# Fitting a helical minibinder to the ATP synthase epsilon chain

How can a pair of helices hold on to a surface made largely of beta strands? This site on the ATP synthase epsilon chain mixes nonpolar side chains with polar and charged ones. Covering a nonpolar group releases water favorably, while covering a charge carries a cost unless a partner compensates, and a binder has to settle that balance position by position.

Target sequence: MATMQCDVVSVKESIYSGQVTMLIAKGAGGELGILPGHAPLVTLLQPGPIRVQLENGTEEIVYVSGGVLEVQPHVVTVLADTAIRADNLDEAAILEARKNAEQLLANQKSDLDSAAALASLSEISGQLETIRKIKNRAL

Starting binder, 65 residues: MDEEARELREFLRDERRRALAEMEEILREEPDPEEAREQLRIFIDIFRALVRLDRDFREYLRRNR

Computed backbone of the complex, before any changes:
Amino acid sequence: MATMQCDVVSVKESIYSGQVTMLIAKGAGGELGILPGHAPLVTLLQPGPIRVQLENGTEEIVYVSGGVLEVQPHVVTVLADTAIRADNLDEAAILEARKNAEQLLANQKSDLDSAAALASLSEISGQLETIRKIKNRAL
Amino acid sequence: MDEEARELREFLRDERRRALAEMEEILREEPDPEEAREQLRIFIDIFRALVRLDRDFREYLRRNR
Repeated sequence: MATMQCDVVSVKESIYSGQVTMLIAKGAGGELGILPGHAPLVTLLQPGPIRVQLENGTEEIVYVSGGVLEVQPHVVTVLADTAIRADNLDEAAILEARKNAEQLLANQKSDLDSAAALASLSEISGQLETIRKIKNRAL
Repeated sequence: MDEEARELREFLRDERRRALAEMEEILREEPDPEEAREQLRIFIDIFRALVRLDRDFREYLRRNR
């Protein structure tokens, strides 16, 4: 089975580095599946899960807050401000953050405050999506 | 870890964040895909170098406590 080098790197640290058979991510235009040999591509990422599939059939899942995806035929790189392995996401804290962002939106009086709240809700939605991926995989 | 080491590591983290923001802006504004990829390559290299520098600095501190 063909593989490619995959690096997931946040502002703080390298989160994942290894050989993978496929990477699935949310690009600016929708979900992307990257296989070894894919044509060169660079794109913005939306908040959500990065799923990497390994040769042994296992899958690693990392939440990213957004960032940049760079694809070359044998290397794929994810650069993100925030990246967290899905197992380390705190669902209770995420649900509380959603409640606060929704309350802020309900009380907003300006377009700038609304834009910030919507950006927060987008990140929260991506985090919840990532948690669902790991829970559904285990079931 | 002393205060100067902590401040340096925070500075380097902020530099990585700035490099990422520049890459995101290039992707938003550059219509030529080939030119965007070339400009991003430079910032990707900078970002990676800053990550390696922080790792090496942490290892130096561990050895020289």

All structures and outcomes here are computed, so each verdict reflects a predicted interface and no measured affinity. Each trial makes one swap in the working design, the best binder found up to that point.

## The first helix

Problem: What happens when the binder's first helix takes the swap glutamate 24 to threonine?

Solution: Predicted binding is weaker, and glutamate stays. Both side chains rest against the target's Leu44, so the contacts do not explain the difference. One possibility is that threonine, which branches close to the backbone, suits a helix less well.

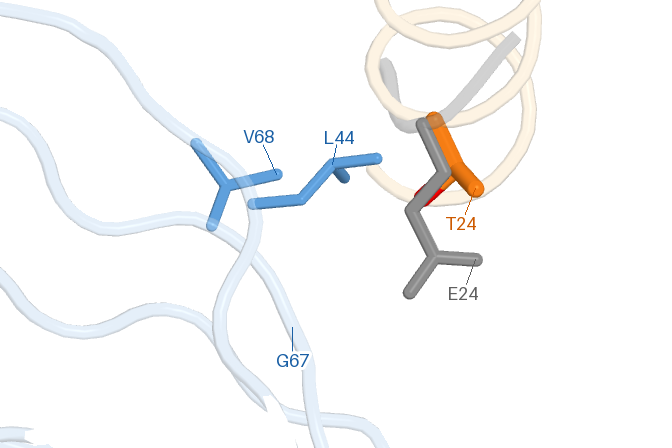
Glutamate 24 to threonine, with the old side chain gray, the new one orange, and the target's Leu44, Gly67 and Val68 blue. In every panel, a dashed line is a polar contact in that particular model; some don't hold up in repeat predictions, and the text doesn't count them.

Problem: One turn earlier on that helix, how does leucine 20 to tyrosine fare?

Solution: It is predicted to be very harmful. Leucine nestles against the target's Val68, Leu79, Ala80 and Asp81; tyrosine gives up Val68 and Leu79 and reaches Val11. Although new contacts form elsewhere, the binder's Leu27 loses target Val42 and Thr43, suggesting that the larger ring shifts the helix.

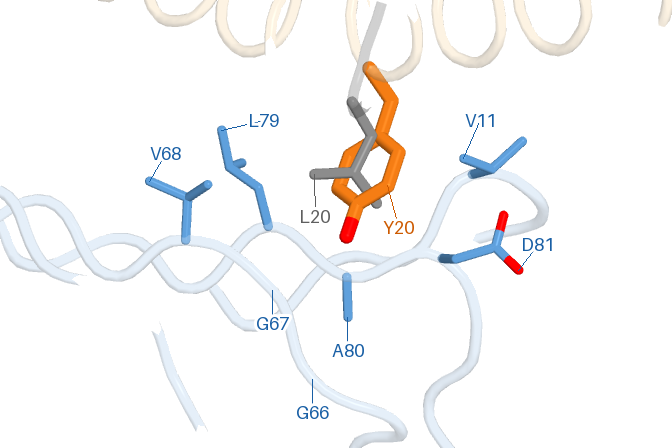
Leucine 20 to tyrosine, with target residues including Val11, Val68, Leu79, Ala80 and Asp81.

Problem: And what of leucine 20 to glutamate?

Solution: Predicted binding is far weaker, and the binder can no longer be placed reliably on the target. A likely reason is that leucine's spot would put a negative charge against the target's nonpolar Val68 and Leu79, close to its acidic Asp81.

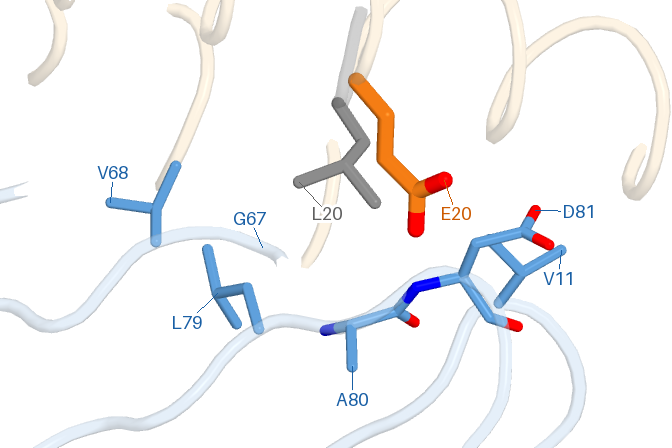
Leucine 20 to glutamate, laid onto the earlier design's pose near the target's Val68, Leu79, Ala80 and Asp81.

Problem: Farther along the first helix, what follows from leucine 27 to phenylalanine?

Solution: The swap is predicted to be harmful and is set aside. Leucine lies across the target's Val42, Thr43, Leu44 and Val68, whereas the ring misses Val68. Since both side chains are hydrophobic, shape probably makes the difference.

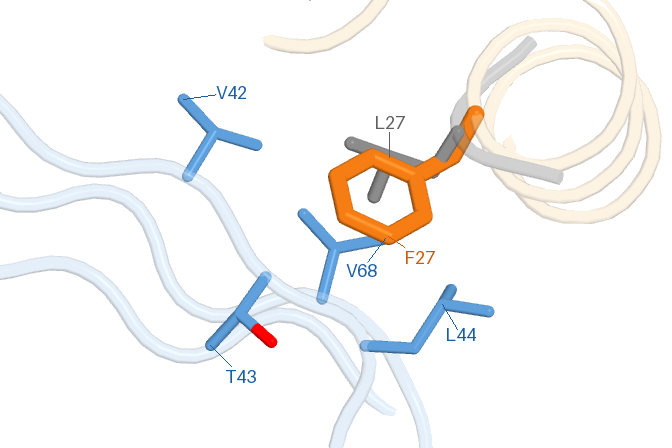
Leucine 27 to phenylalanine beside the target's Val42, Thr43, Leu44 and Val68.

Problem: Glutamate 24 to lysine reverses a charge on the binder. What is the effect?

Solution: Predicted binding weakens, so the starting sequence remains the working design. Lysine still meets the target's Leu44 and adds a salt bridge to its Asp81, but the binder's Arg17 loses its own bridge to that aspartate. The new pair seems merely to displace an existing one.

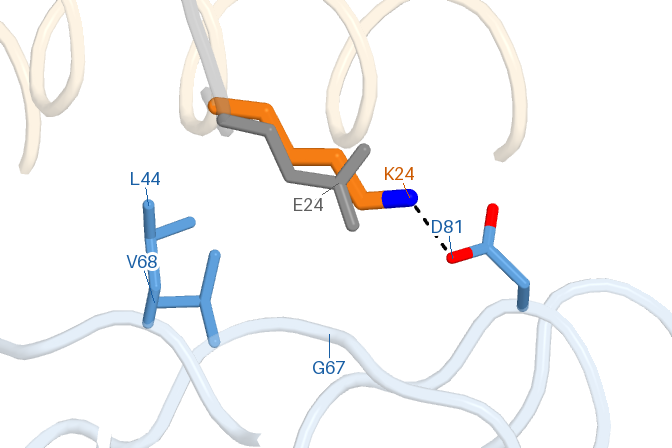
Glutamate 24 to lysine, shown with the target's Leu44, Gly67, Val68 and Asp81.

## Both helices across the strands

Problem: On the binder's second helix, arginine 48 to lysine preserves the charge. Does it matter?

Solution: Yes, predicted binding is stronger, and Lys48 joins the working design. Arginine forms a salt bridge with the target's Asp7 and a hydrogen bond to Thr77; lysine pairs with Glu70 instead, while still leaning on Thr77. The binder's Met23 and Ile44 gain target Val68 and Val42, respectively, though binder Arg37 leaves Pro40 and Val42. The benefit may come from the new pairing or from this wider resettling.

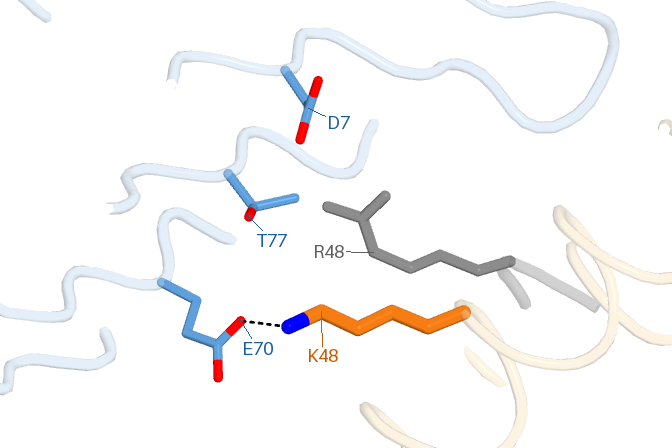
Arginine 48 to lysine among the target's Asp7, Glu70 and Thr77.

Problem: With Lys48 in the binder, how does leucine 27 to phenylalanine turn out?

Solution: Once again it is predicted to be harmful. The ring keeps the target's Val42, Thr43 and Leu44 but loses Val68, as before, which suggests a local mismatch in shape.

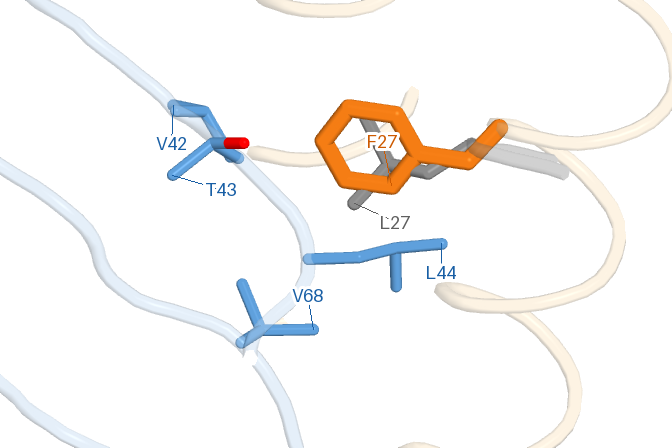
Leucine 27 to phenylalanine, with the target's Val42, Thr43, Leu44 and Val68 around it.

Problem: What about leucine 27 to glutamine, a polar residue of similar size?

Solution: Predicted binding is much weaker, and leucine stays. Of leucine's target partners, glutamine retains only Leu44, and the binder's Leu20 also loses target Val68. Taken with phenylalanine, this suggests that nonpolar character matters most here, with shape refining the fit.

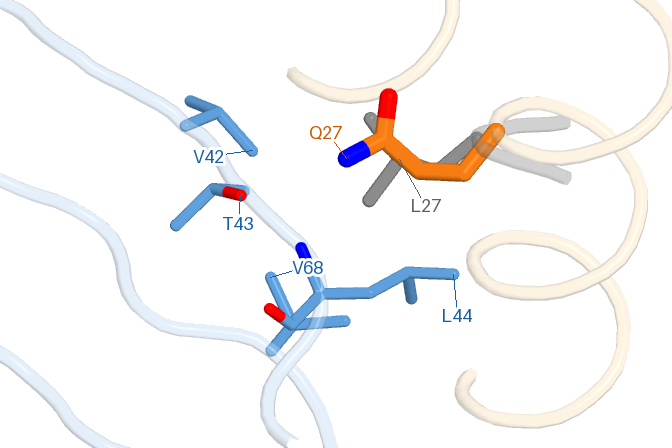
Leucine 27 to glutamine near the target's Val42, Thr43, Leu44 and Val68.

## Around the target's Val11 and Leu79

Problem: On the second helix, what does phenylalanine 47 to serine do?

Solution: This swap is predicted to be very harmful. The ring covers the target's Val9, Val11 and Leu79, and with serine no dependable bound arrangement emerges. A small hydroxyl side chain presumably leaves that hydrophobic patch uncovered.

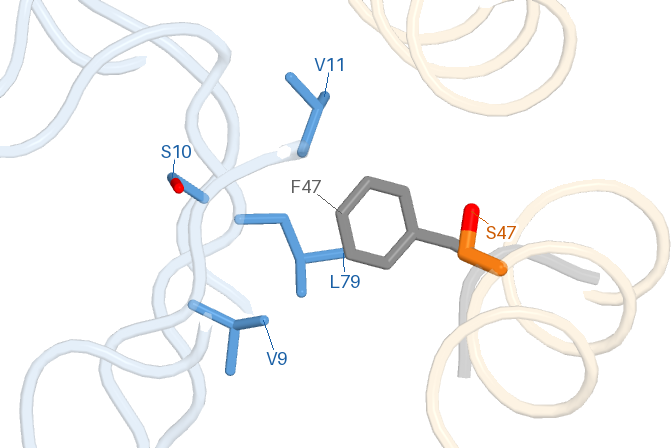
Phenylalanine 47 to serine, laid onto the earlier design's pose by the target's Val9, Ser10, Val11 and Leu79.

Problem: Back on the first helix, how does the binder respond to arginine 17 to lysine?

Solution: Predicted binding is about the same, so the working design keeps arginine. Either residue touches the target's Val11 and forms a salt bridge with Asp81. A long chain with a positive tip appears to be enough.

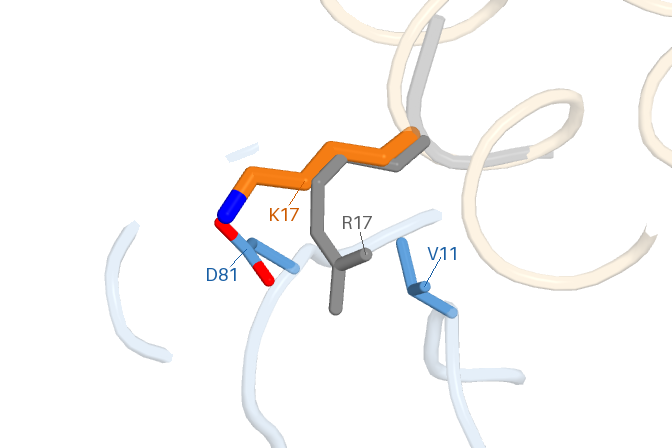
Arginine 17 to lysine beside the target's Val11 and Asp81.

Problem: Next door, arginine 16 to asparagine shortens a side chain and removes a charge. What results?

Solution: It is predicted to be harmless, but offers no gain and is not kept. Asparagine preserves both the contact with the target's Val11 and the hydrogen bond to its backbone, which needs no charge. Elsewhere the binder's Lys48 switches from target Glu70 to Asp7, so that particular pairing may not be essential.

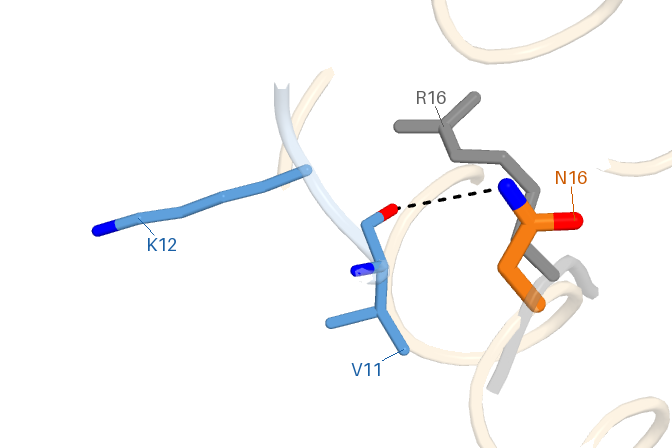
Arginine 16 to asparagine next to the target's Val11 and Lys12.

Problem: How does the second helix take phenylalanine 47 to asparagine?

Solution: Predicted binding is far weaker, and the binder's position becomes uncertain. Asparagine is larger than serine, but its polar amide is probably just as unsuited to replacing a ring against the target's Val9, Val11 and Leu79.

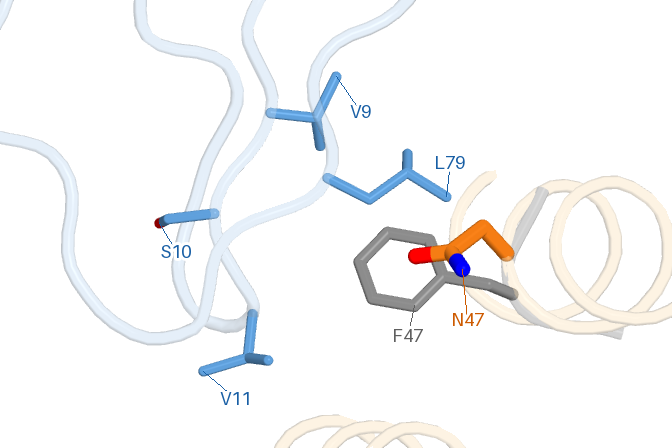
Phenylalanine 47 to asparagine, laid onto the earlier design's pose with the target's Val9, Ser10, Val11 and Leu79.

Problem: Leucine 20 to lysine brings a positive charge to the first helix. What should we expect?

Solution: The swap is predicted to be very harmful, leaving no trustworthy model of the complex. Lysine might in principle pair with the target's Asp81, but leucine also covers Val68 and Leu79. With tyrosine and both charges faring badly, the position seems to call for a compact nonpolar group.

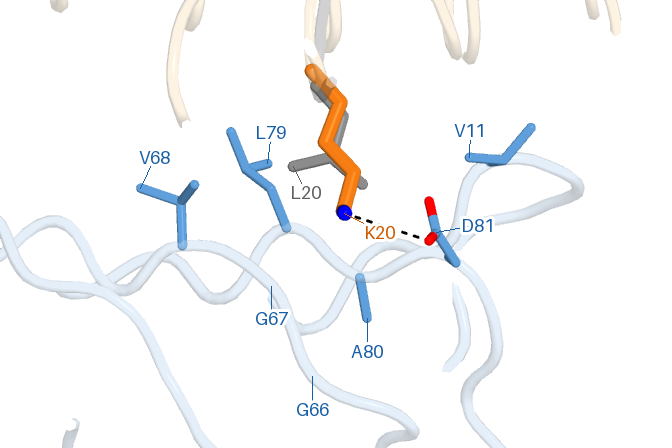
Leucine 20 to lysine, with target residues including Val11, Val68, Leu79, Ala80 and Asp81.

Problem: Phenylalanine 47 to arginine trades one large side chain for another. What comes of it?

Solution: Predicted binding is much weaker, again without a reliable placement, and Phe47 stays in the binder. Size alone apparently cannot satisfy the target's Val9, Val11 and Leu79. Every replacement tried here puts a polar group where there was a hydrophobic ring.

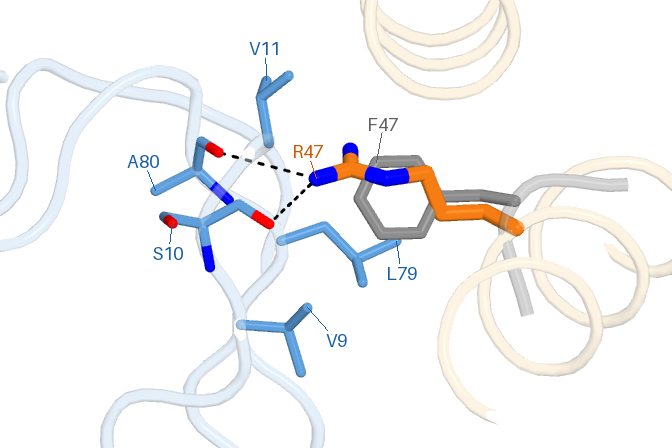
Phenylalanine 47 to arginine near the target's Val9, Ser10, Val11, Leu79 and Ala80.

Problem: At the neighboring binder position, what is the effect of lysine 48 to phenylalanine?

Solution: It is predicted to be helpful, and Phe48 enters the working design. The salt bridge from this position to the target's Glu70 disappears, but the ring keeps Thr77 and adds Val9 and Leu79. Among other shifts, binder Arg37 regains target Pro40 and Val42, while binder Val51 loses target Val9. Covering more nonpolar surface plausibly outweighs the lost charge pair.

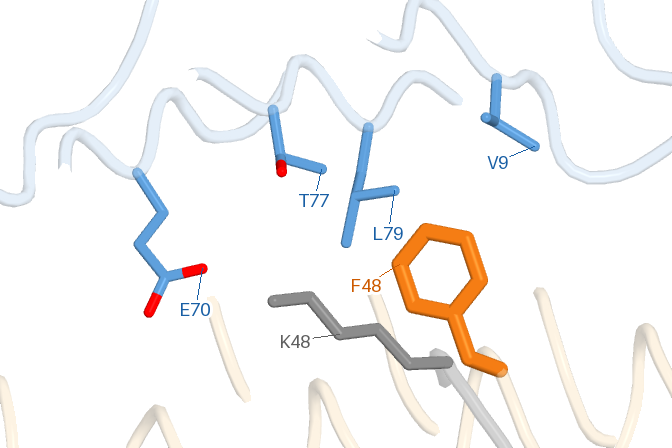
Lysine 48 to phenylalanine among the target's Val9, Glu70, Thr77 and Leu79.

Problem: Earlier in the first helix, how does the charge reversal arginine 13 to glutamate play out?

Solution: Predicted binding is weaker, so arginine remains. It lies against the target's Val11, whereas glutamate only grazes Val11 and Lys12. Any attraction to that lysine seems too little to repay the lost contact.

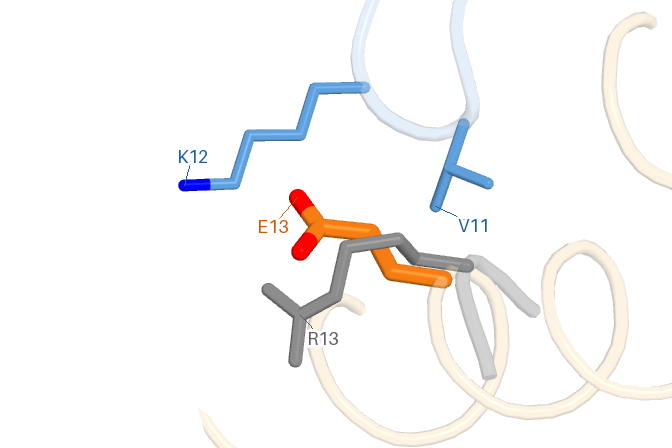
Arginine 13 to glutamate beside the target's Val11 and Lys12.

## The second helix near the target's Glu70 and Val42

Problem: Isoleucine 44 to threonine keeps a branched side chain on the binder. How does it compare?

Solution: The swap is predicted to be very harmful and is dropped. Isoleucine presses against the target's Glu70, which threonine hardly reaches. The binder also loses the salt bridge from its Arg41 to Glu70 and the contact from its Phe48 to target Val9. Isoleucine's nonpolar bulk may help seat this stretch of helix.

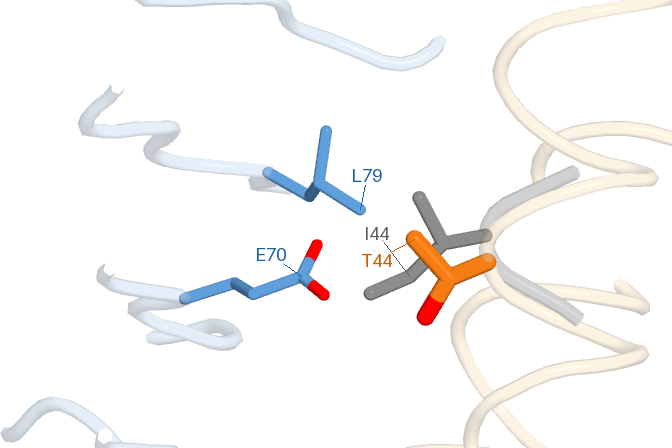
Isoleucine 44 to threonine, shown with the target's Glu70 and Leu79.

Problem: One turn earlier, what does leucine 40 to valine bring?

Solution: Predicted binding is stronger, and Val40 is carried forward. Leucine sits against the target's Val42, while valine only brushes Val42 and Val68. Meanwhile binder Met23 gains target Val68, and binder Arg37 gains target Leu41. The smaller side chain may give its neighbors room to settle.

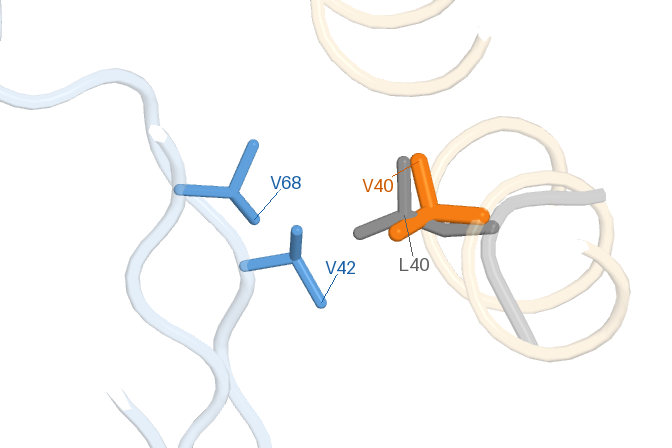
Leucine 40 to valine near the target's Val42 and Val68.

## The whole interface

The best design overall carries leucine 40 to valine and arginine 48 to phenylalanine, the latter reached by way of lysine. Its predicted binding is far stronger than that of the starting binder, and its interface is modelled with confidence.

Final binder: MDEEARELREFLRDERRRALAEMEEILREEPDPEEAREQVRIFIDIFFALVRLDRDFREYLRRNR

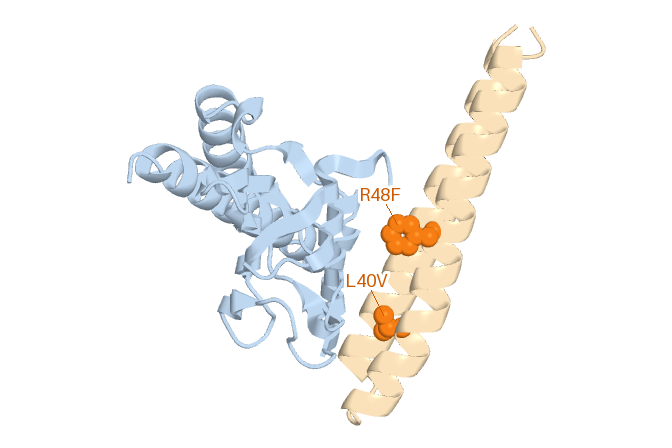
The whole final complex, with the target pale blue, the binder pale orange, and side chains that differ from the start as orange spheres.

What, then, does this target want? The predictions favor a hydrophobic face shared between the helices. On the first, the binder's Leu20 covers target Val68, Leu79 and Ala80, and its Leu27 spans target Val42 to Leu44 along with Val68. On the second, Phe47 and Phe48 both cover target Val9 and Leu79, while Ile44 supplies bulk against target Glu70. At binder position 40, the smaller valine is preferred to leucine.

Around that face, the predictions favor a positive residue at binder position 17 for target Asp81, and a residue at 16 that can hydrogen bond to the backbone of target Val11. Each accepts a substitute that does the same job. The binder's Arg13 and Glu24 are preferred to the alternatives tried.

The predictions argue against polar or charged side chains at binder positions 20, 27, 44 and 47, against aromatic rings in place of the leucines at 20 and 27, and against an added charge that competes for a partner already taken.